# Fitting an antibody to the helices and tail of a STAS domain

How does an antibody grip a surface that offers so few side chains to hold? The target, a STAS domain-containing protein from Streptomycetaceae, presents helices mixing nonpolar and polar residues beside a tail rich in alanine and glycine. Nonpolar patches call for a close fit, while exposed backbone needs hydrogen-bond partners to replace the water that binding displaces.

Every structure here is computed, and every outcome is inferred from those models rather than measured.

Target: MLDVAGDLVQGTGPLLHAAVTGALTTHPSPRELLMDLSELRFCDSGGLNALVRAHRHAREAGTELHLLNPTTPVAFLLHLTGMAQVLRVSPDPAAATIHGAAGAP

Starting antibody Fv: VH: QVQLVQSGAEVKKPGASVKVSCKASGYTFTSYAINWVRQAPGQGLEWMGLILPFVDFANYAQKLQGRVTMTTDTSTSTAYMELRSLRSDDTAVYYCARVDKTPFYAYWGQGTLVTVSS VL: DIQMTQSPSSLSASVGDRVTITCKASQNIYSYLGWYQQKPGKAPKRLIYSASNLDSGVPSRFSGSGSGTEFTLTISNLQPEDFATYYCQQALQGPYTFGQGTKLEIK

Folding the sequences together gives this model.
Amino acid sequence: MLDVAGDLVQGTGPLLHAAVTGALTTHPSPRELLMDLSELRFCDSGGLNALVRAHRHAREAGTELHLLNPTTPVAFLLHLTGMAQVLRVSPDPAAATIHGAAGAP
Amino acid sequence: QVQLVQSGAEVKKPGASVKVSCKASGYTFTSYAINWVRQAPGQGLEWMGLILPFVDFANYAQKLQGRVTMTTDTSTSTAYMELRSLRSDDTAVYYCARVDKTPFYAYWGQGTLVTVSS
Amino acid sequence: DIQMTQSPSSLSASVGDRVTITCKASQNIYSYLGWYQQKPGKAPKRLIYSASNLDSGVPSRFSGSGSGTEFTLTISNLQPEDFATYYCQQALQGPYTFGQGTKLEIK
Repeated sequence: MLDVAGDLVQGTGPLLHAAVTGALTTHPSPRELLMDLSELRFCDSGGLNALVRAHRHAREAGTELHLLNPTTPVAFLLHLTGMAQVLRVSPDPAAATIHGAAGAP
Repeated sequence: QVQLVQSGAEVKKPGASVKVSCKASGYTFTSYAINWVRQAPGQGLEWMGLILPFVDFANYAQKLQGRVTMTTDTSTSTAYMELRSLRSDDTAVYYCARVDKTPFYAYWGQGTLVTVSS
Repeated sequence: DIQMTQSPSSLSASVGDRVTITCKASQNIYSYLGWYQQKPGKAPKRLIYSASNLDSGVPSRFSGSGSGTEFTLTISNLQPEDFATYYCQQALQGPYTFGQGTKLEIK
């Protein structure tokens, strides 16, 4: 399991890539790679691109990438952008803000 | 304000390809995925896939893998869905759709009828 | 994939009636369920998001309830414009799957 904390942006994306690479090159390669997002406070376009790369890298290794416990702002971003339809995300049952956010530009 | 406007109806022969466009307006195109959903006559709704304009990535329904390509042109705020090697059971209305701040589809294109007949 | 099963597949009712449509999920989806209305020749229209929240502009005679694996859409005081097909949809994890639909017809 990887703990992801702080900001996931273009500048920190290489750190995520290195951590995922390290986890995938263990012997044997894992069937699942769990990423705990509970301490991830901010994610932008650079961060989403890093997650897409991590997804592709894991699939090439035969590993399923699972995102766990996103904070409310991060969960919102994952749903808006469609990332939650691509990656497996374990929901926060208390994420009431997502339920109240209907109607947007 | 948010609008998704699709290209017009098409008639195709089996084995051909079709490319349906979905022009978005009234929002920041790169902030939201465009989903494609189709509906065969008298049938339910079937999710086909999505495209993430924010990153260069598309994810397709397994049964359509290899026959479908989804793309965007961010300069025109337009999403495209191309379905190749058409069969008669691909006859359907094709919708583009977008979520709002919830993960549920708030905005739908008007639909594009694609008829595949001999 | 999470499978969504609606019942009934169709029903007939009269103006003024109360009808209930049920949607069951193959696994716990918490409250990640939406309800859509579709009339012939039109795109689906969202009615309810997150199991019970009425979308803007939707009449209060529509209501949604449930959580976990079983959900209901209730339409009270049925109006002529309510005769349509209704779909539920889970949005917990991709692919976001729809129920097979419930056709509501006028008697």

Numbering is sequential along each chain. Antibody residues carry VH or VL, and unprefixed residues belong to the target. Each step is compared with the baseline, the best design so far.

## 1. VH Y32R, VH L50M, VL Y30L

This variant is a far poorer predicted binder. In the baseline, VH Y32 rests on L80 and hydrogen-bonds to the P105 backbone, VH L50 meets Q85, and VL Y30 touches P93. The variant has no reliable pose, so the cause is unclear.

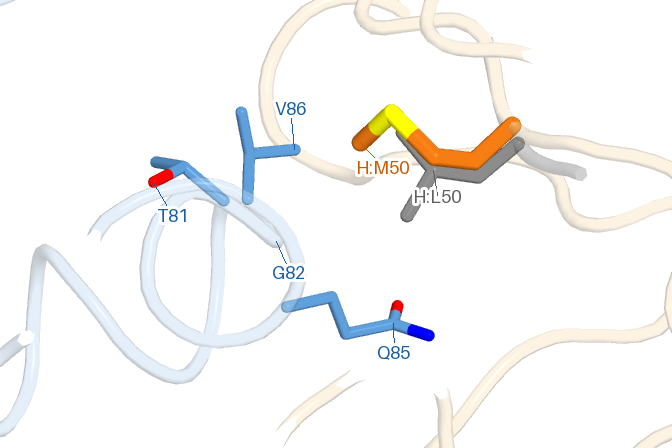
VH L50M near T81, G82, Q85 and V86, with the old side chain gray, the new one orange and target residues blue. Here and below, any dashes link polar atoms that lie close in one sampled model; a bond that most other predictions lack is treated as absent in the text.

## 2. VH V99D, VH T102L, VL G94R

These substitutions are expected to hurt greatly, leaving no dependable pose. Originally VH T102 contacts A102, VH V99 grazes H79, and VL G94 brushes A84 and Q85. New charges at the latter two positions may be hard to accommodate.

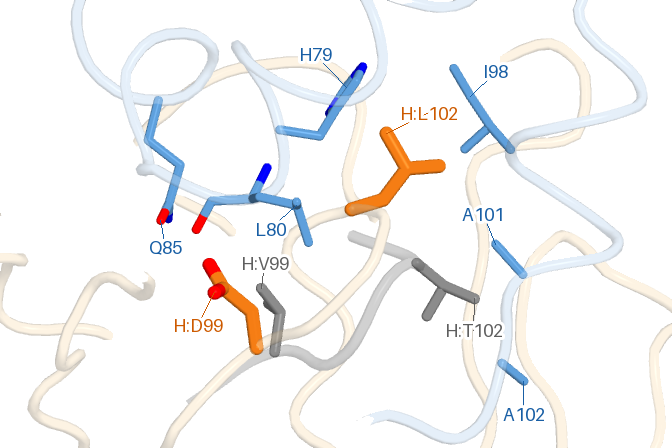
VH T102L and V99D, laid onto the baseline pose, near H79, Q85 and A102.

## 3. VL Y32A

The alanine variant ranks worse. This CDR-L1 tyrosine lightly touches D92, A95 and I98, whereas alanine reaches only I98. Even glancing coverage by a large ring appears useful.

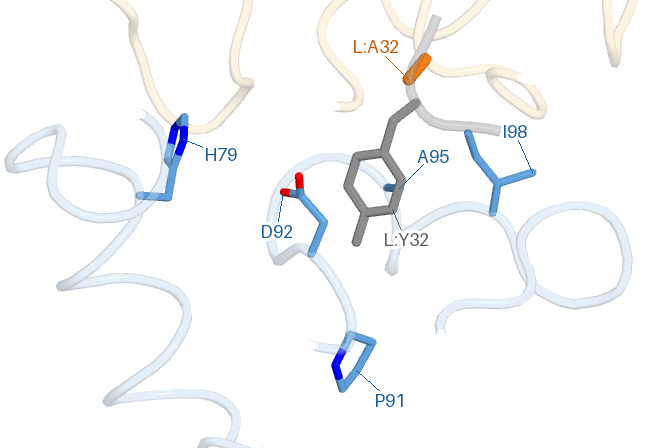
VL Y32A beside D92, A95 and I98.

## 4. VH Y32R, VH D100G, VL Y49F

Predicted binding is essentially unchanged, and the baseline stays. VH R32 still meets L80 but lacks the bond to P105. VH G100 gives up A102 and G103, and framework residue VL F49 contacts target G100 instead of A102. New backbone bonds, from VH A33 to T81 and VL Y32 to A94, may offset the losses.

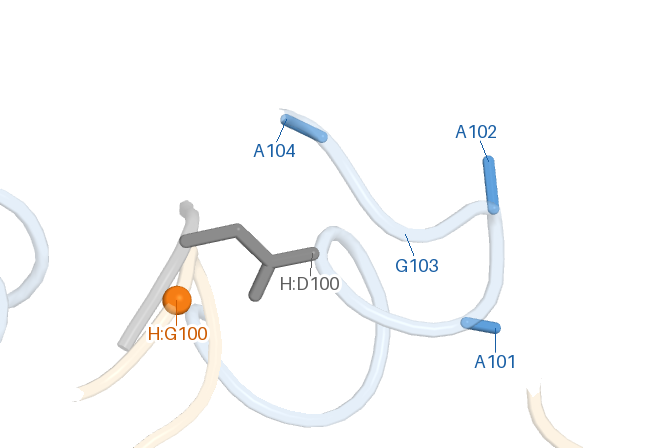
VH D100G beside target residues A101 to A104.

## 5. VH S31L, VH F57Y, VH K101Y

The trio is predicted to weaken binding sharply. In the baseline, VH S31 skims L80 and T81, VH F57 lies against V52, R56 and V86, and VH K101 meets F76, A101 and A104. Each replacement adds bulk, so crowding is plausible, but the pose is too uncertain to tell.

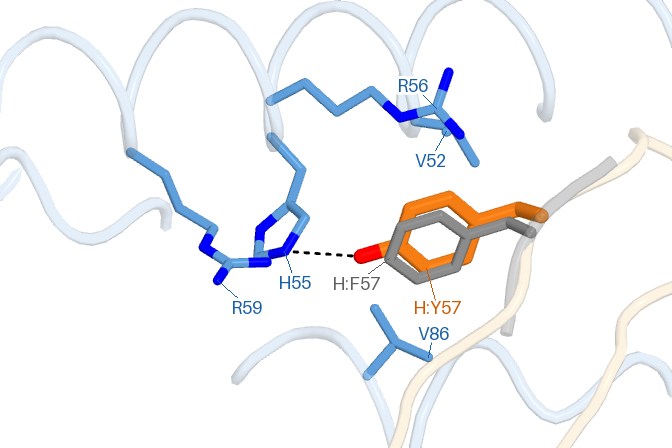
VH F57Y among V52, H55, R56 and V86.

## 6. VH L52I, VH D100G, VH K101R

This combination is expected to enhance affinity and becomes the baseline. The pose shifts. In CDR-H2, branched VH I52 covers T81, G82 and M83, where leucine reached only G82.

In CDR-H3, VH G100 trades its tail contacts for a backbone bond to H79. VH R101 leaves F76, hydrogen-bonds to the A101 and G103 backbone, and pairs its own backbone with A104 and P105. Such bonds suit a tail with few side chains to grasp, though no single substitution can take the credit.

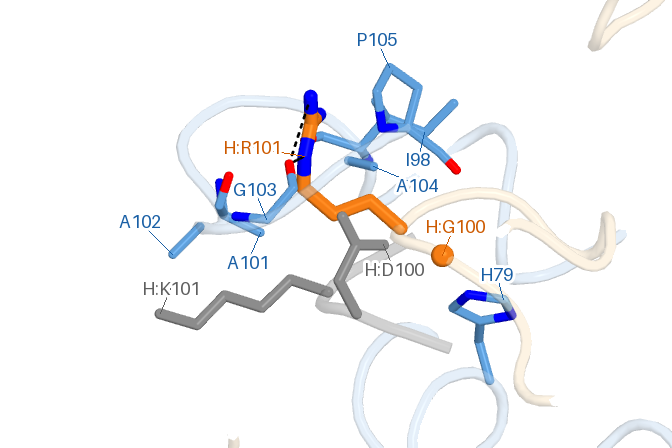
VH K101R and D100G near H79 and the tail from A101 to P105.

## 7. VH I52Y, VH P103Y, VL Y32R

The design ranks far worse and has no convincing pose. It replaces VH I52 against T81 to M83, VH P103 against H79 and A94, and VL Y32 against D92. Tyrosine may be too large for the first two sites.

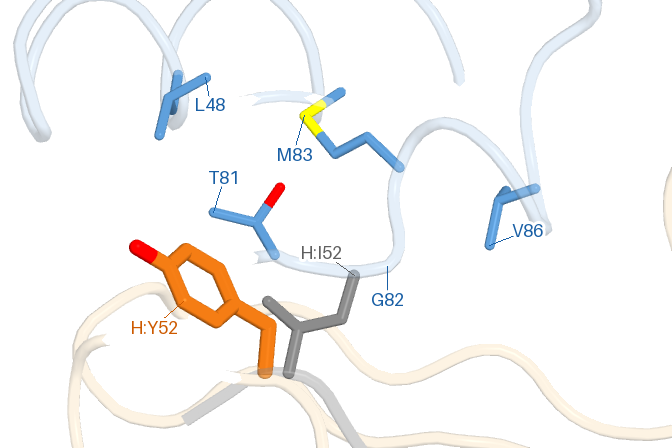
VH I52Y near T81, G82 and M83.

## 8. VH P53V

Valine is expected to help and is carried forward. Neither residue keeps steady contact with the target, so contacts do not explain the gain. Removing proline's backbone constraint might let neighboring CDR-H2 residues settle better.

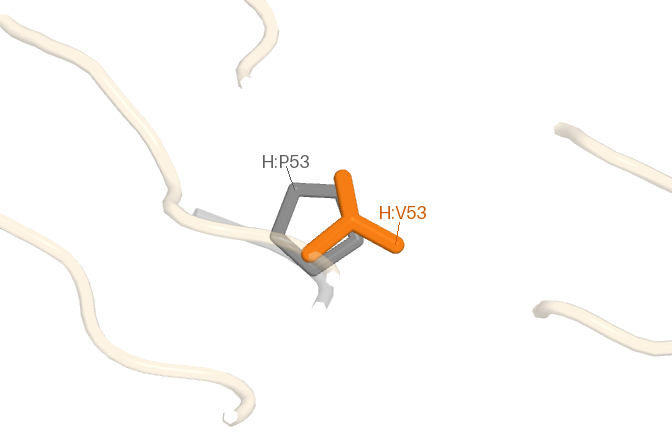
VH P53V, with no target residue close enough to draw.

## 9. VH R101S, VH Y105F, VL Y96N

These changes are expected to reduce affinity. VH S101 keeps backbone pairing with A104 and P105 but loses arginine's packing along the tail. VH F105 drops a faint contact with Q85. VL N96 hydrogen-bonds to Q85 instead of packing against it, while VH N35 loses its bond there. Weaker holds on either region could be responsible.

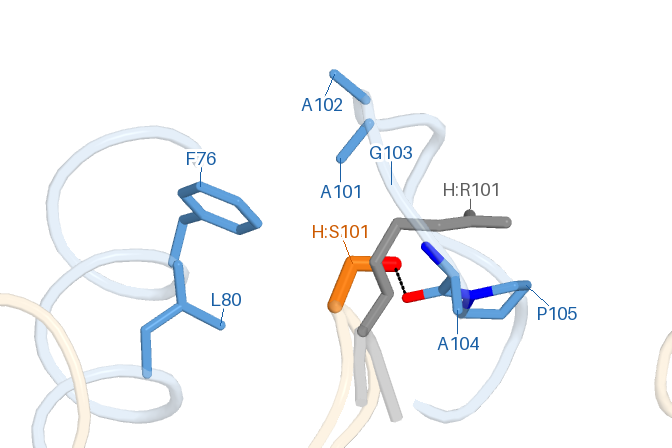
VH R101S near F76 and target residues A101 to P105.

## 10. VH G100D, VL Y32R, VL Y96F

The result is a poorer predicted binder. VH D100 regains A102 and G103, VL R32 replaces a hydrogen bond to D92 with a salt bridge, and VL F96 still touches Q85. However, VH R101 loses bonds to G103 and A104, and VH N35 releases Q85. Attractive new contacts may not repay the disruption of existing ones.

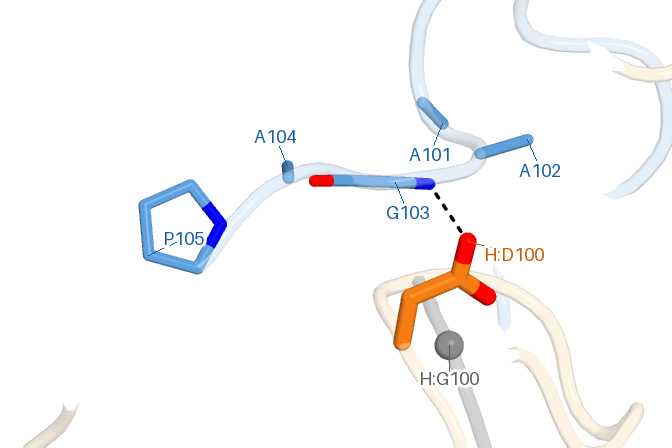
VH G100D alongside target residues A101 to P105.

## 11. VL G94Y

This substitution alone is predicted to weaken binding greatly, with no trustworthy pose. The CDR-L3 glycine only brushes Q85. It may leave needed room or allow a backbone shape that larger residues resist, which would also fit the arginine in step 2.

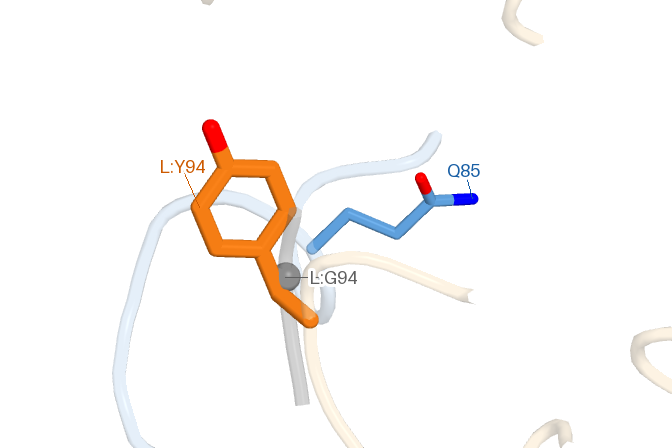
VL G94Y next to Q85.

## 12. VH G100D, VH T102S, VH Y105F

Together these rank far worse. VH T102 packs against and hydrogen-bonds to P105, whereas serine merely grazes H79 and T97. VH F105 loses its light touch on Q85. As in step 10, VH D100 engages G103 while VH R101 loses bonds to G103 and A104, suggesting that the two compete for the tail.

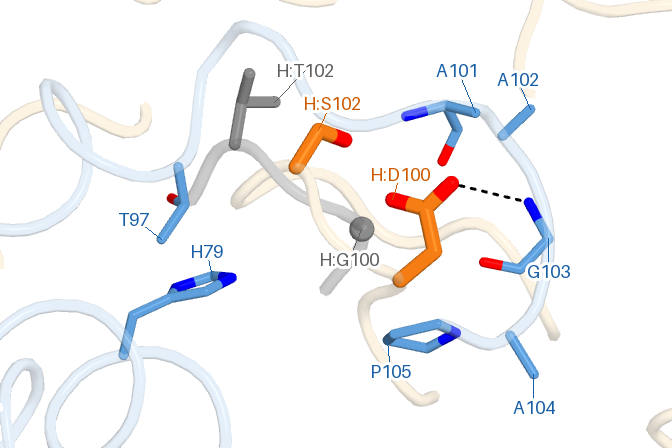
VH G100D and T102S near H79, T97, G103 and P105.

## 13. VH R101L

Leucine ranks about level with the baseline and is not adopted. It cannot make arginine's hydrogen bond to G103, but it lies along the tail and retains backbone bonds to H79, A104 and P105. Positive charge seems dispensable here.

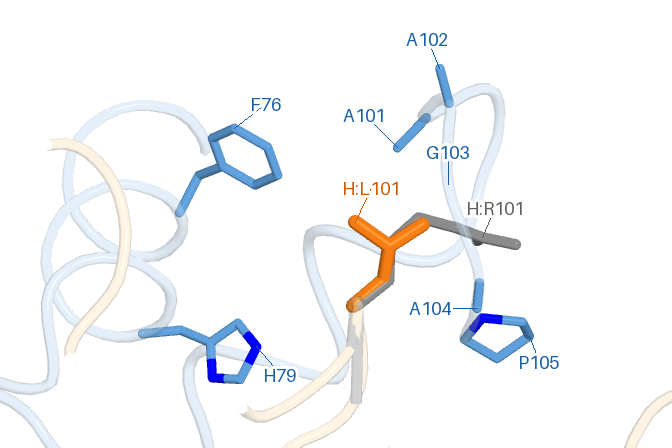
VH R101L near H79 and target residues A101 to P105.

## 14. VH R101H

Histidine makes little predicted difference, so arginine stays. The ring spans A101 to P105 and hydrogen-bonds to the A102 backbone, while VH V99 gains contact with H79. The retained pairing with A104 and P105 may explain why such different side chains fare alike.

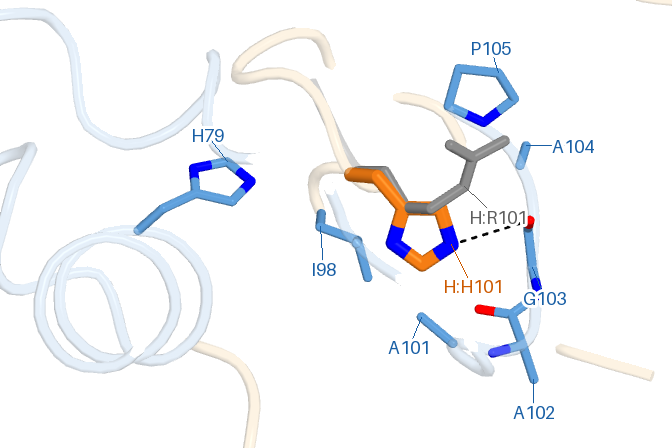
VH R101H near H79, A102, A104 and P105.

## 15. VH F54I, VH R101N, VL L92S

This set is predicted to strengthen binding and becomes the baseline. VH I54 keeps S45 and T81 but gives up L48 and L77. VL S92 lightly touches D92, where leucine had no steady contact.

VH N101 meets F76, preserves the backbone pairing, and hydrogen-bonds to the backbone of A102, G103 and A104. An amide can both donate and accept such bonds, making it a plausible contributor, although its effect is not isolated.

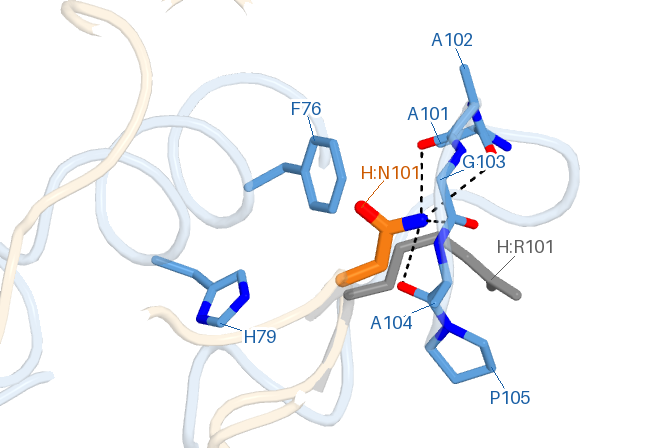
VH R101N near F76, H79 and target residues A102 to P105.

## 16. VH L50D, VH I52D, VH N101D

The aspartates are expected to hurt severely, and no credible pose emerges. VH L50 and I52 normally cover T81 to M83 and Q85, where burying charge would probably be costly. At VH 101, aspartate also lacks asparagine's side-chain hydrogen-bond donor.

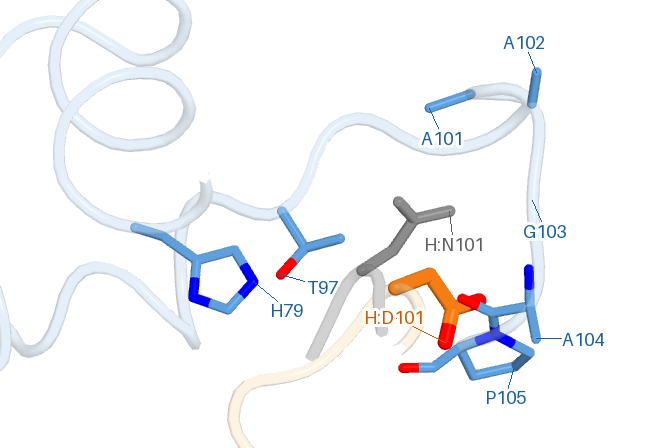
VH N101D, laid onto the baseline pose, near H79 and target residues A101 to P105.

## 17. VH G100D, VH N101K, VL S92L

Restoring these starting residues gives a poorer predicted binder. VH D100 keeps its backbone bond to H79, and VL L92 still skims D92. VH K101 bonds through its backbone to H79 and T97 but lacks asparagine's tail contacts, while VH T102 and VL R46 release P105. Losing the tail is the likely cost.

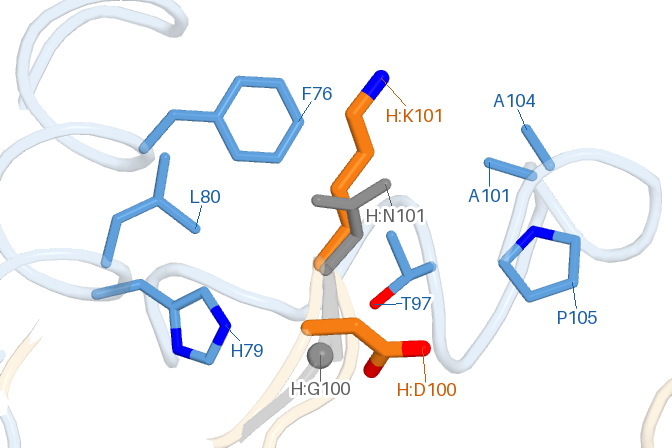
VH N101K and G100D near H79, T97, A104 and P105.

## What this target wants

The step 15 design is best overall, ranking far better than the start with a confidently predicted interface. It carries VH L52I, P53V, F54I, D100G and K101N, plus VL L92S.

Final design: VH: QVQLVQSGAEVKKPGASVKVSCKASGYTFTSYAINWVRQAPGQGLEWMGLIIVIVDFANYAQKLQGRVTMTTDTSTSTAYMELRSLRSDDTAVYYCARVGNTPFYAYWGQGTLVTVSS VL: DIQMTQSPSSLSASVGDRVTITCKASQNIYSYLGWYQQKPGKAPKRLIYSASNLDSGVPSRFSGSGSGTEFTLTISNLQPEDFATYYCQQASQGPYTFGQGTKLEIK

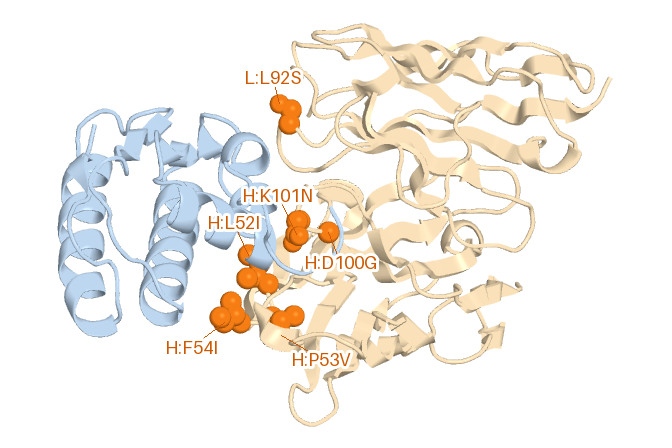
The final complex, with the target pale blue, the antibody pale orange and side chains changed from the start as orange spheres.

On the helical face, the predictions favor nonpolar CDR-H2 side chains: VH L50 and I52 around G82, VH I54 against S45 and T81, VH V55 against L48 and N49, and aromatic VH F57 across V52, H55, R56 and V86. Valine is preferred to proline at VH 53, apparently indirectly.

Along the tail, they favor backbone recognition by CDR-H3. VH G100 bonds to H79 and seems to leave room for VH N101, while VH T102 holds P105. Position VH 101 accepts varied side chains, with the best design using a neutral amide. Elsewhere, the models favor retaining VH N35 and VL Y96 at Q85, and the VL Y32 ring near D92.

The predictions argue against enlarging VL G94 or trimming VL Y32 to alanine. Less directly, because these changes come in groups, they discourage charge at VH 50 and 52, a large ring at VH 52, and restoring VH D100 once the tail is paired.